Q: What are the target and the starting binder?

A: The target is a domain of human neural cell adhesion molecule 1: GSSGSSGPSSPSIDQVEPYSSTAQVQFDEPEATGGVPILKYKAEWRAVGEEVWHSKWYDAKEASMEGIVTIVGLKPETTYAVRLAALNGKGLGEISAASEFKTQPVREPSAPKLEGSGPSSG

The starting design is a helical minibinder of 89 residues: EEEEEEEENEELINRLMQLLIGVVEEEVAEYKEELGLSEDSVNKIKSQIYEKAFEIVEEAAEAGNLDEDDLIEKVKEIIEEVIEEFLEQ

Predicted starting complex, target first:
Amino acid sequence: GSSGSSGPSSPSIDQVEPYSSTAQVQFDEPEATGGVPILKYKAEWRAVGEEVWHSKWYDAKEASMEGIVTIVGLKPETTYAVRLAALNGKGLGEISAASEFKTQPVREPSAPKLEGSGPSSG
Amino acid sequence: EEEEEEEENEELINRLMQLLIGVVEEEVAEYKEELGLSEDSVNKIKSQIYEKAFEIVEEAAEAGNLDEDDLIEKVKEIIEEVIEEFLEQ
Repeated sequence: GSSGSSGPSSPSIDQVEPYSSTAQVQFDEPEATGGVPILKYKAEWRAVGEEVWHSKWYDAKEASMEGIVTIVGLKPETTYAVRLAALNGKGLGEISAASEFKTQPVREPSAPKLEGSGPSSG
Repeated sequence: EEEEEEEENEELINRLMQLLIGVVEEEVAEYKEELGLSEDSVNKIKSQIYEKAFEIVEEAAEAGNLDEDDLIEKVKEIIEEVIEEFLEQ
């Protein structure tokens, strides 16, 4: 008999690197795929306080090669929760645990702090 | 405002893909039982069906024509097509 799972196990989110309008979600592939290659990943995200999850499908070949999916269209200085699921020929798998991150402010492209004291070269 | 419209399309695409995945699972399970297909064959068939289904939804989104009933019918046609191709081999 089947184990009741119709798709792959959930991907594991390792780390999220947020930027001002995007975030790179680092993940590991599902441990249990049922012997069928992953076709797509589904990323779901929402701002904390919102009721609607946004989602996007990512091609698994590219995502698995880098181990990263990039979420776009985010608001700056906003806390989001993100989660992933994988799709293969056995169906859409379990959704991962949500990871929270906060996007960065929209500022000029510079480090958060400058080295303002100007070290002596010499 | 235009970015909000694109987000609504992506949410619609996601809901449609979720719905279509359910349709594929149900229809292919019926074919598996009817035709005596192995699990391995079913997984290969579904993989091809999902790839084509994503293409159709993406094309419909670009054309601005994301109609749930129309896409369901197209996916059912894809299911029959892929299964027929599988059986001819």

Nothing here is measured in a lab: the structures and the effects of mutations are all computed.

Q: Where does the binder sit?

A: Its first two helices lie against target strands carrying Leu39, Lys40, Lys42, Ser55, Trp57 and Leu87, and against the loop from Asn88 to Leu92. Binder helix 1 contributes Asn14, Met17, Gln18 and Ile21, while helix 2 contributes Asn43, Lys46, Tyr50, Glu51 and Phe54. Each mutant is compared with the parent sequence, meaning the best design so far.

Q: What does F54E do in helix 2?

A: It is predicted to weaken binding. Phe54 packs against the target's Lys40, Trp57 and Leu87, whereas the glutamate mutant has no reliable placement. A charged group is probably a poor substitute for a ring on this largely nonpolar patch.

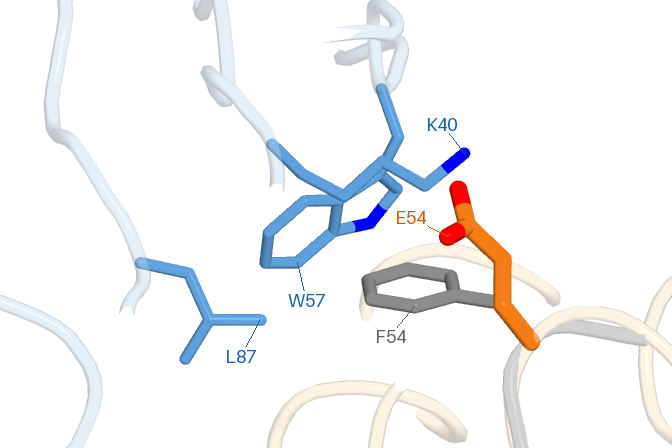
F54E overlaid on the parent's pose by target Lys40, Trp57 and Leu87, with the old side chain gray, the new one orange and target residues blue. Here and below, any dashes link polar atoms that lie close in one sampled model; the text follows the consensus of the predictions, so the two can differ.

Q: And K46Y, on the same helix?

A: Predicted binding is essentially unchanged. Lys46 rests against the target's Gly89 and Lys90 and hydrogen-bonds to their backbone. Tyrosine meets target Trp57 instead, but the binder docks differently, so this says little about the original pocket. Lysine stays.

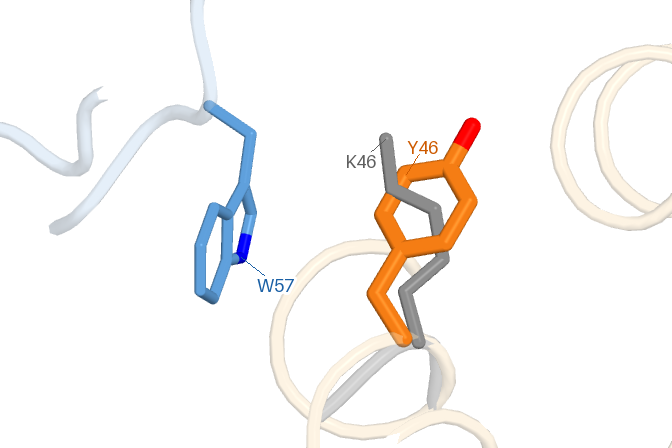
K46Y by target Trp57, with the old binder overlaid on the new pose.

Q: What about reversing a charge in helix 1 with E7K?

A: The mutant ranks about level with the parent sequence and is not kept. Neither side chain makes a lasting contact with the target.

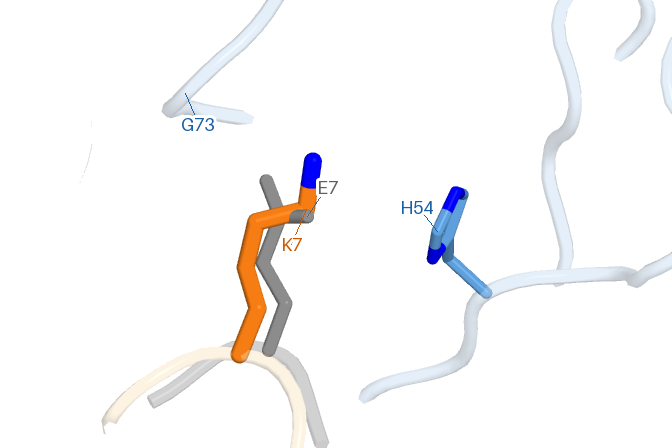
E7K with target His54 and Gly73.

Q: How do Y50F and E51L fare together in helix 2?

A: The pair comes out ahead in the prediction and is carried forward. Phe50 keeps the tyrosine's contacts with target Leu39, Leu87, Asn88 and Gly89 and adds Gly91. Leu51 lies against target Leu39, as the glutamate did, and binder Asn14 gains a hydrogen bond to target Trp57. Shedding a hydroxyl and a charge plausibly suits the target's leucines, though neither mutation can be credited alone.

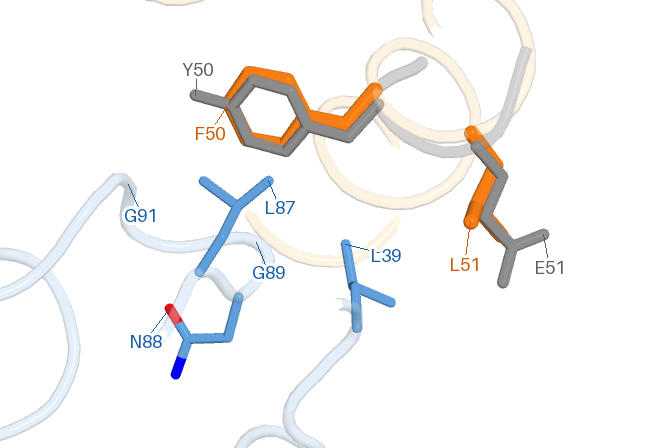
Y50F and E51L with target Leu39, Leu87, Asn88, Gly89 and Gly91.

Q: What happens with a larger ring, F54W?

A: The calculation strongly disfavors it. Phenylalanine's packing on target Lys40, Trp57 and Leu87 gives way to an uncertain binding mode. The indole may be too bulky for that space.

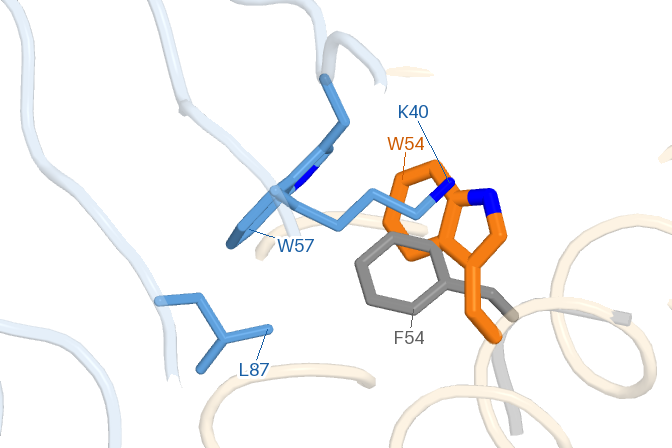
F54W with target Lys40, Trp57 and Leu87.

Q: And E25Y, in helix 1?

A: Predicted binding is sharply reduced. Glu25 only grazes the target's Lys90, Gly91 and Leu92, yet with tyrosine the binder cannot be placed with confidence. Such light contacts do not explain the loss, though crowding or the removal of a negative charge near Lys90 might.

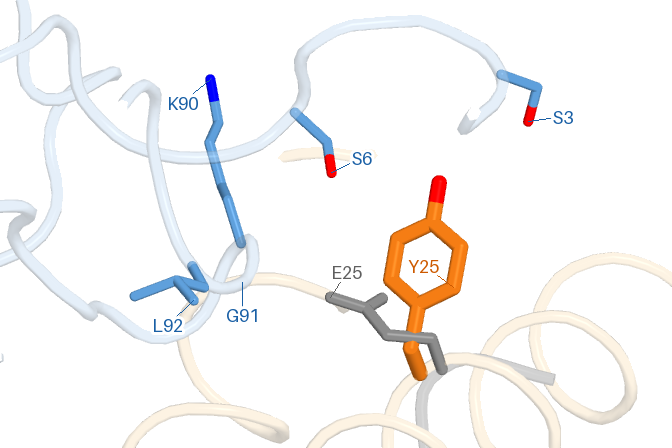
E25Y with target Ser3, Ser6, Lys90, Gly91 and Leu92.

Q: What does I21A do, one turn earlier?

A: It ranks far lower. Ile21 sits against the target's Trp57 and Leu87, and the alanine mutant finds no dependable pose. A lone methyl group likely leaves a gap in the hydrophobic contact.

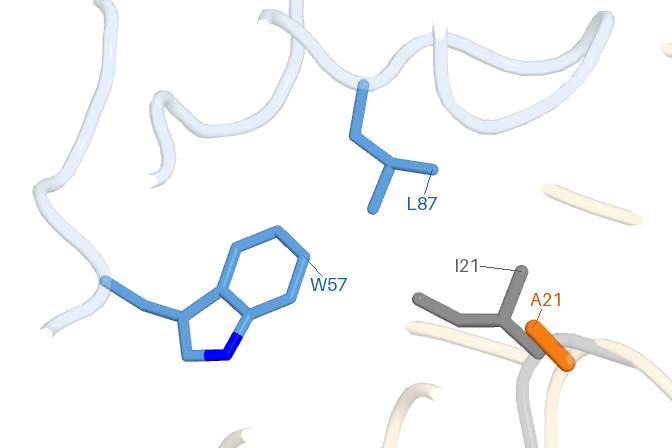
I21A overlaid on the parent's pose by target Trp57 and Leu87.

Q: How does F54L compare?

A: It comes out behind in the prediction. Leucine is nonpolar too, but the pose in which Phe54 covers target Lys40, Trp57 and Leu87 is no longer trustworthy. The patch seems to need a particular size and shape as well as hydrophobicity.

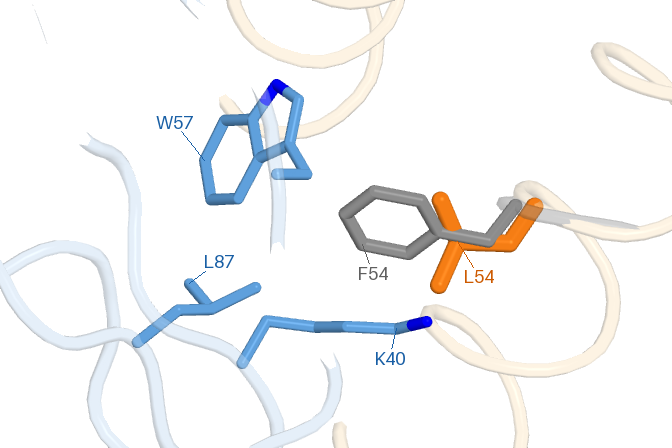
F54L overlaid on the parent's pose by target Lys40, Trp57 and Leu87.

Q: What about N43D in helix 2?

A: It is predicted to strengthen binding, and it joins the parent sequence. Like asparagine, aspartate touches the target's Val36 and Lys90, but it also forms a salt bridge with that lysine. Binder Ser47 gains a hydrogen bond to the backbone of target Gly89. Adding a complementary charge with little change of shape is the likely benefit.

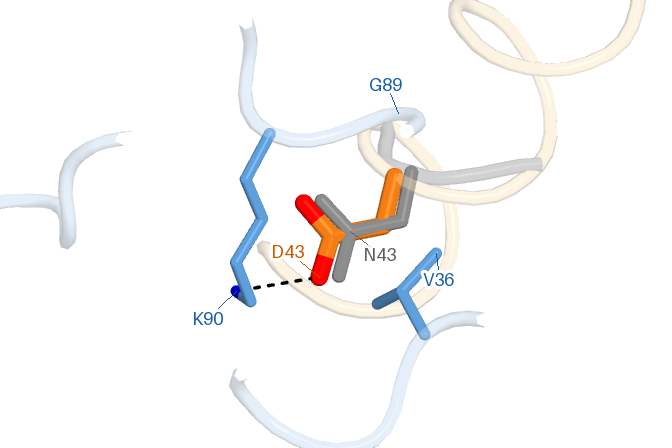
N43D with target Val36, Gly89 and Lys90.

Q: And the same exchange in helix 1, N14D?

A: Predicted binding is greatly improved, so Asp14 is retained. In this parent, Asn14 simply rests on target Ser55. Aspartate forms a salt bridge with target Lys42, hydrogen-bonds to Ser55 and Trp57, and packs against all three. This network apparently outweighs both the nearby negative charge of target Glu44 and the loss of the contacts that binder Met17 and Ile21 made with Trp57.

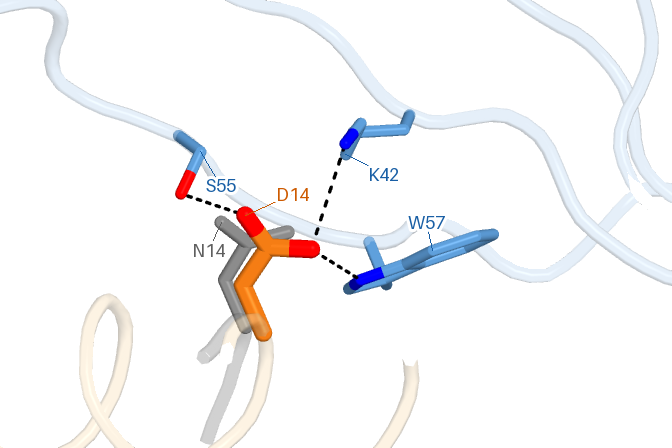
N14D with target Lys42, Ser55 and Trp57.

Q: What is the effect of S47V in helix 2?

A: It falls far behind in the prediction. Ser47 packs against target Leu39 and hydrogen-bonds to the Gly89 backbone, while valine, lacking a hydroxyl, only brushes them. Binder Phe50 also loses target Leu87 and Asn88, although Met17 regains Trp57. The branched side chain may be nudging the helix off the loop.

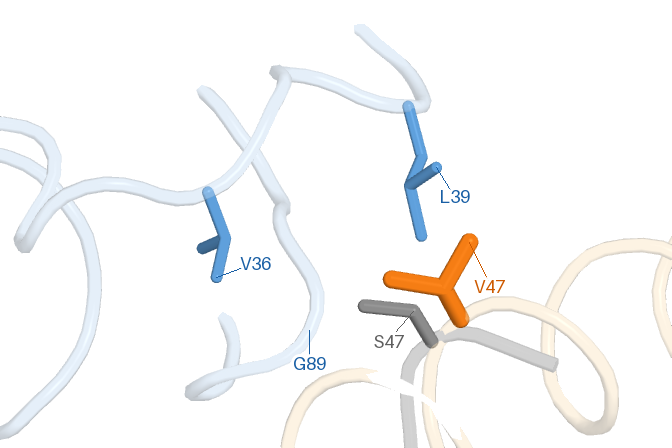
S47V with target Val36, Leu39 and Gly89.

Q: And K46N?

A: The calculation favors it, and it becomes the parent sequence. Asparagine preserves lysine's packing and backbone hydrogen bond with target Gly89 but no longer touches Lys90. No contact is gained, so the benefit may come from removing a positive charge beside that lysine while keeping the hydrogen bond, which tyrosine did not keep.

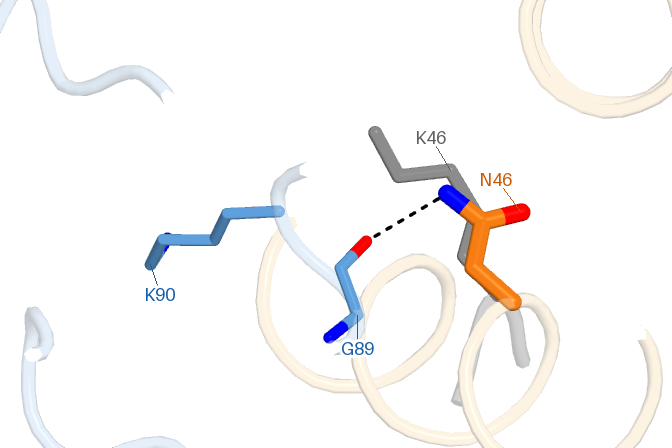
K46N with target Gly89 and Lys90.

Q: What does F50L do?

A: It ranks lower. Leucine still meets the target's Leu39 and Leu87 but loses phenylalanine's contacts with Asn88 and Gly89. Binder Ser47 also loses its hydrogen bond to Gly89, and Asp14 its packing on target Trp57. The ring's reach probably helps seat helix 2 against the loop.

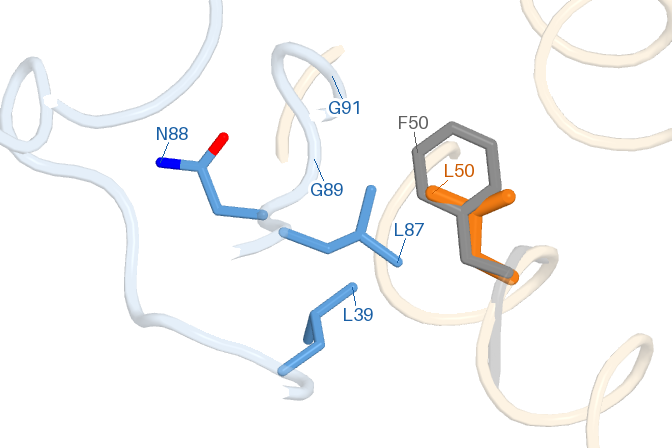
F50L with target Leu39, Leu87, Asn88, Gly89 and Gly91.

Q: How about K76R, in helix 3?

A: The prediction shows no real difference, and lysine remains. Both side chains are positive, and neither engages the target steadily.

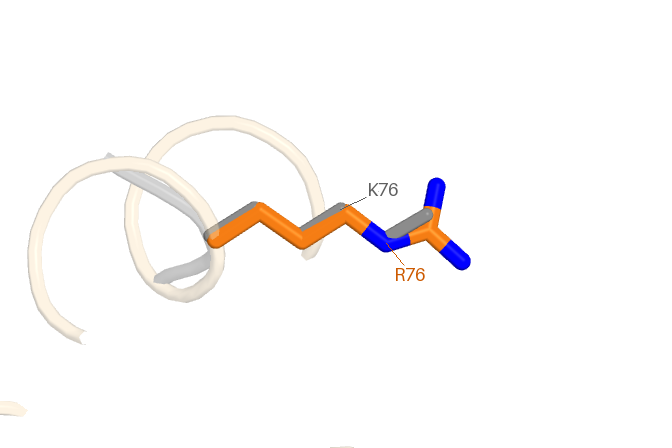
K76R, with no target residue near enough to draw.

Q: And F54H?

A: It is predicted to weaken binding severely. Histidine packs against and hydrogen-bonds to target Lys40, but gives up phenylalanine's contacts with Trp57 and Leu87. Binder Met17 picks up Trp57, evidently without compensating. A smaller, polar ring seems unable to cover the nonpolar patch.

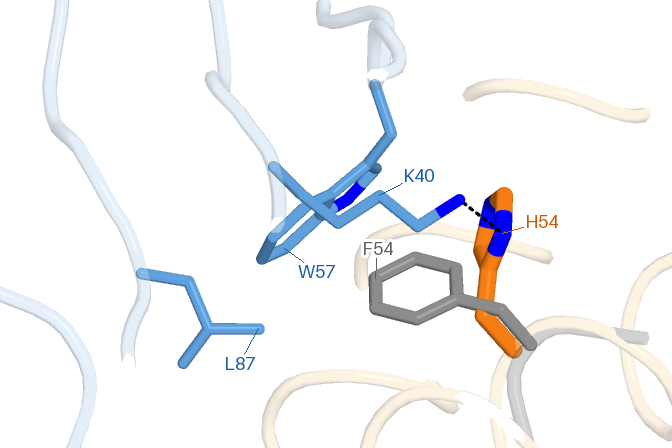
F54H with target Lys40, Trp57 and Leu87.

Q: What does E7N do?

A: Predicted binding stays about the same, so it is not adopted. Glu7 now skims the target's His54 and Gly73, and asparagine makes no persistent contact. As with lysine here, the position appears too peripheral to matter much.

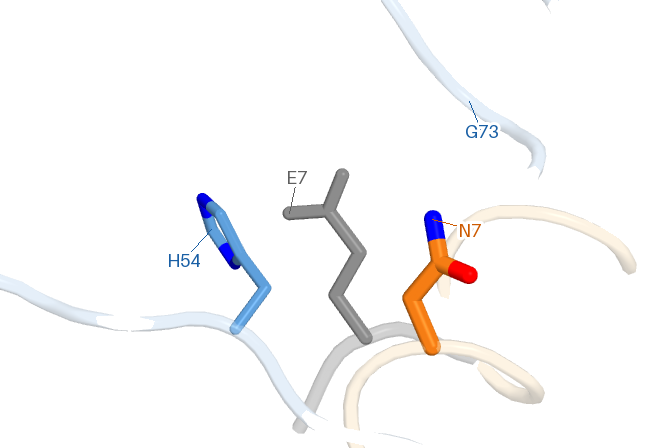
E7N with target His54 and Gly73.

Q: And E3L, in the loop at the binder's N-terminus?

A: It ranks alongside the parent sequence, which stays as it is. Neither glutamate nor leucine has a stable contact with the target.

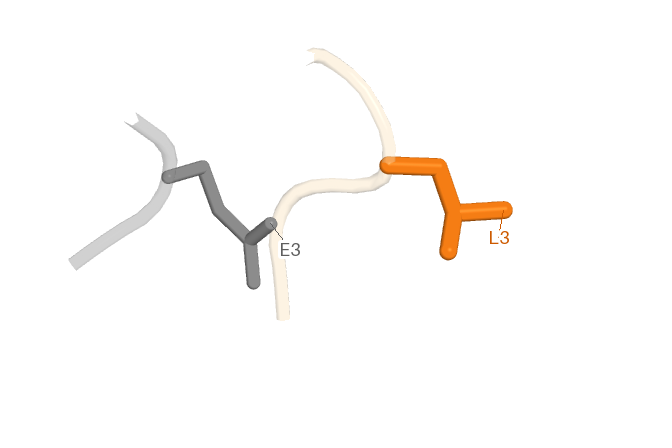
E3L with the old binder overlaid on the new pose and no target residue near enough to draw.

Q: Which design is best overall?

A: The one carrying N14D, N43D, K46N, Y50F and E51L ranks far above the start and has a confidently predicted interface: EEEEEEEENEELIDRLMQLLIGVVEEEVAEYKEELGLSEDSVDKINSQIFLKAFEIVEEAAEAGNLDEDDLIEKVKEIIEEVIEEFLEQ

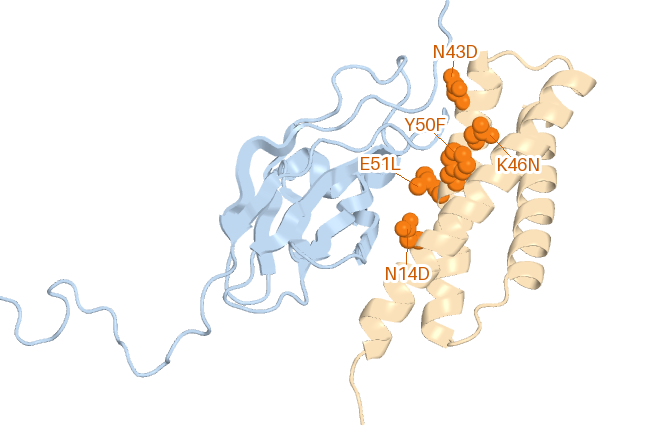
The whole final complex, with the target pale blue, the binder pale orange and the side chains that differ from the start as orange spheres.

Q: What does this target want from a binder?

A: The predictions favor a hydrophobic center flanked by acidic residues. In the center, binder Phe54 covers target Lys40, Trp57 and Leu87, Phe50 spans Leu39, Leu87 and the adjoining loop, and Ile21 meets Leu87. Leu51 lies on target Leu39, though it is only assessed together with Phe50.

On the flanks, binder Asp14 pairs with target Lys42 and hydrogen-bonds to Ser55 and Trp57, while Asp43 pairs with target Lys90. Between them, compact polar side chains, Asn46 and Ser47, hydrogen-bond to the target's Gly89 backbone.

The calculation disfavors replacing Phe54 with something charged, polar, smaller or larger, shrinking Ile21 or Phe50, and placing valine at binder position 47 or tyrosine at 25. The substitutions tried at binder positions 3, 7 and 76 make little predicted difference.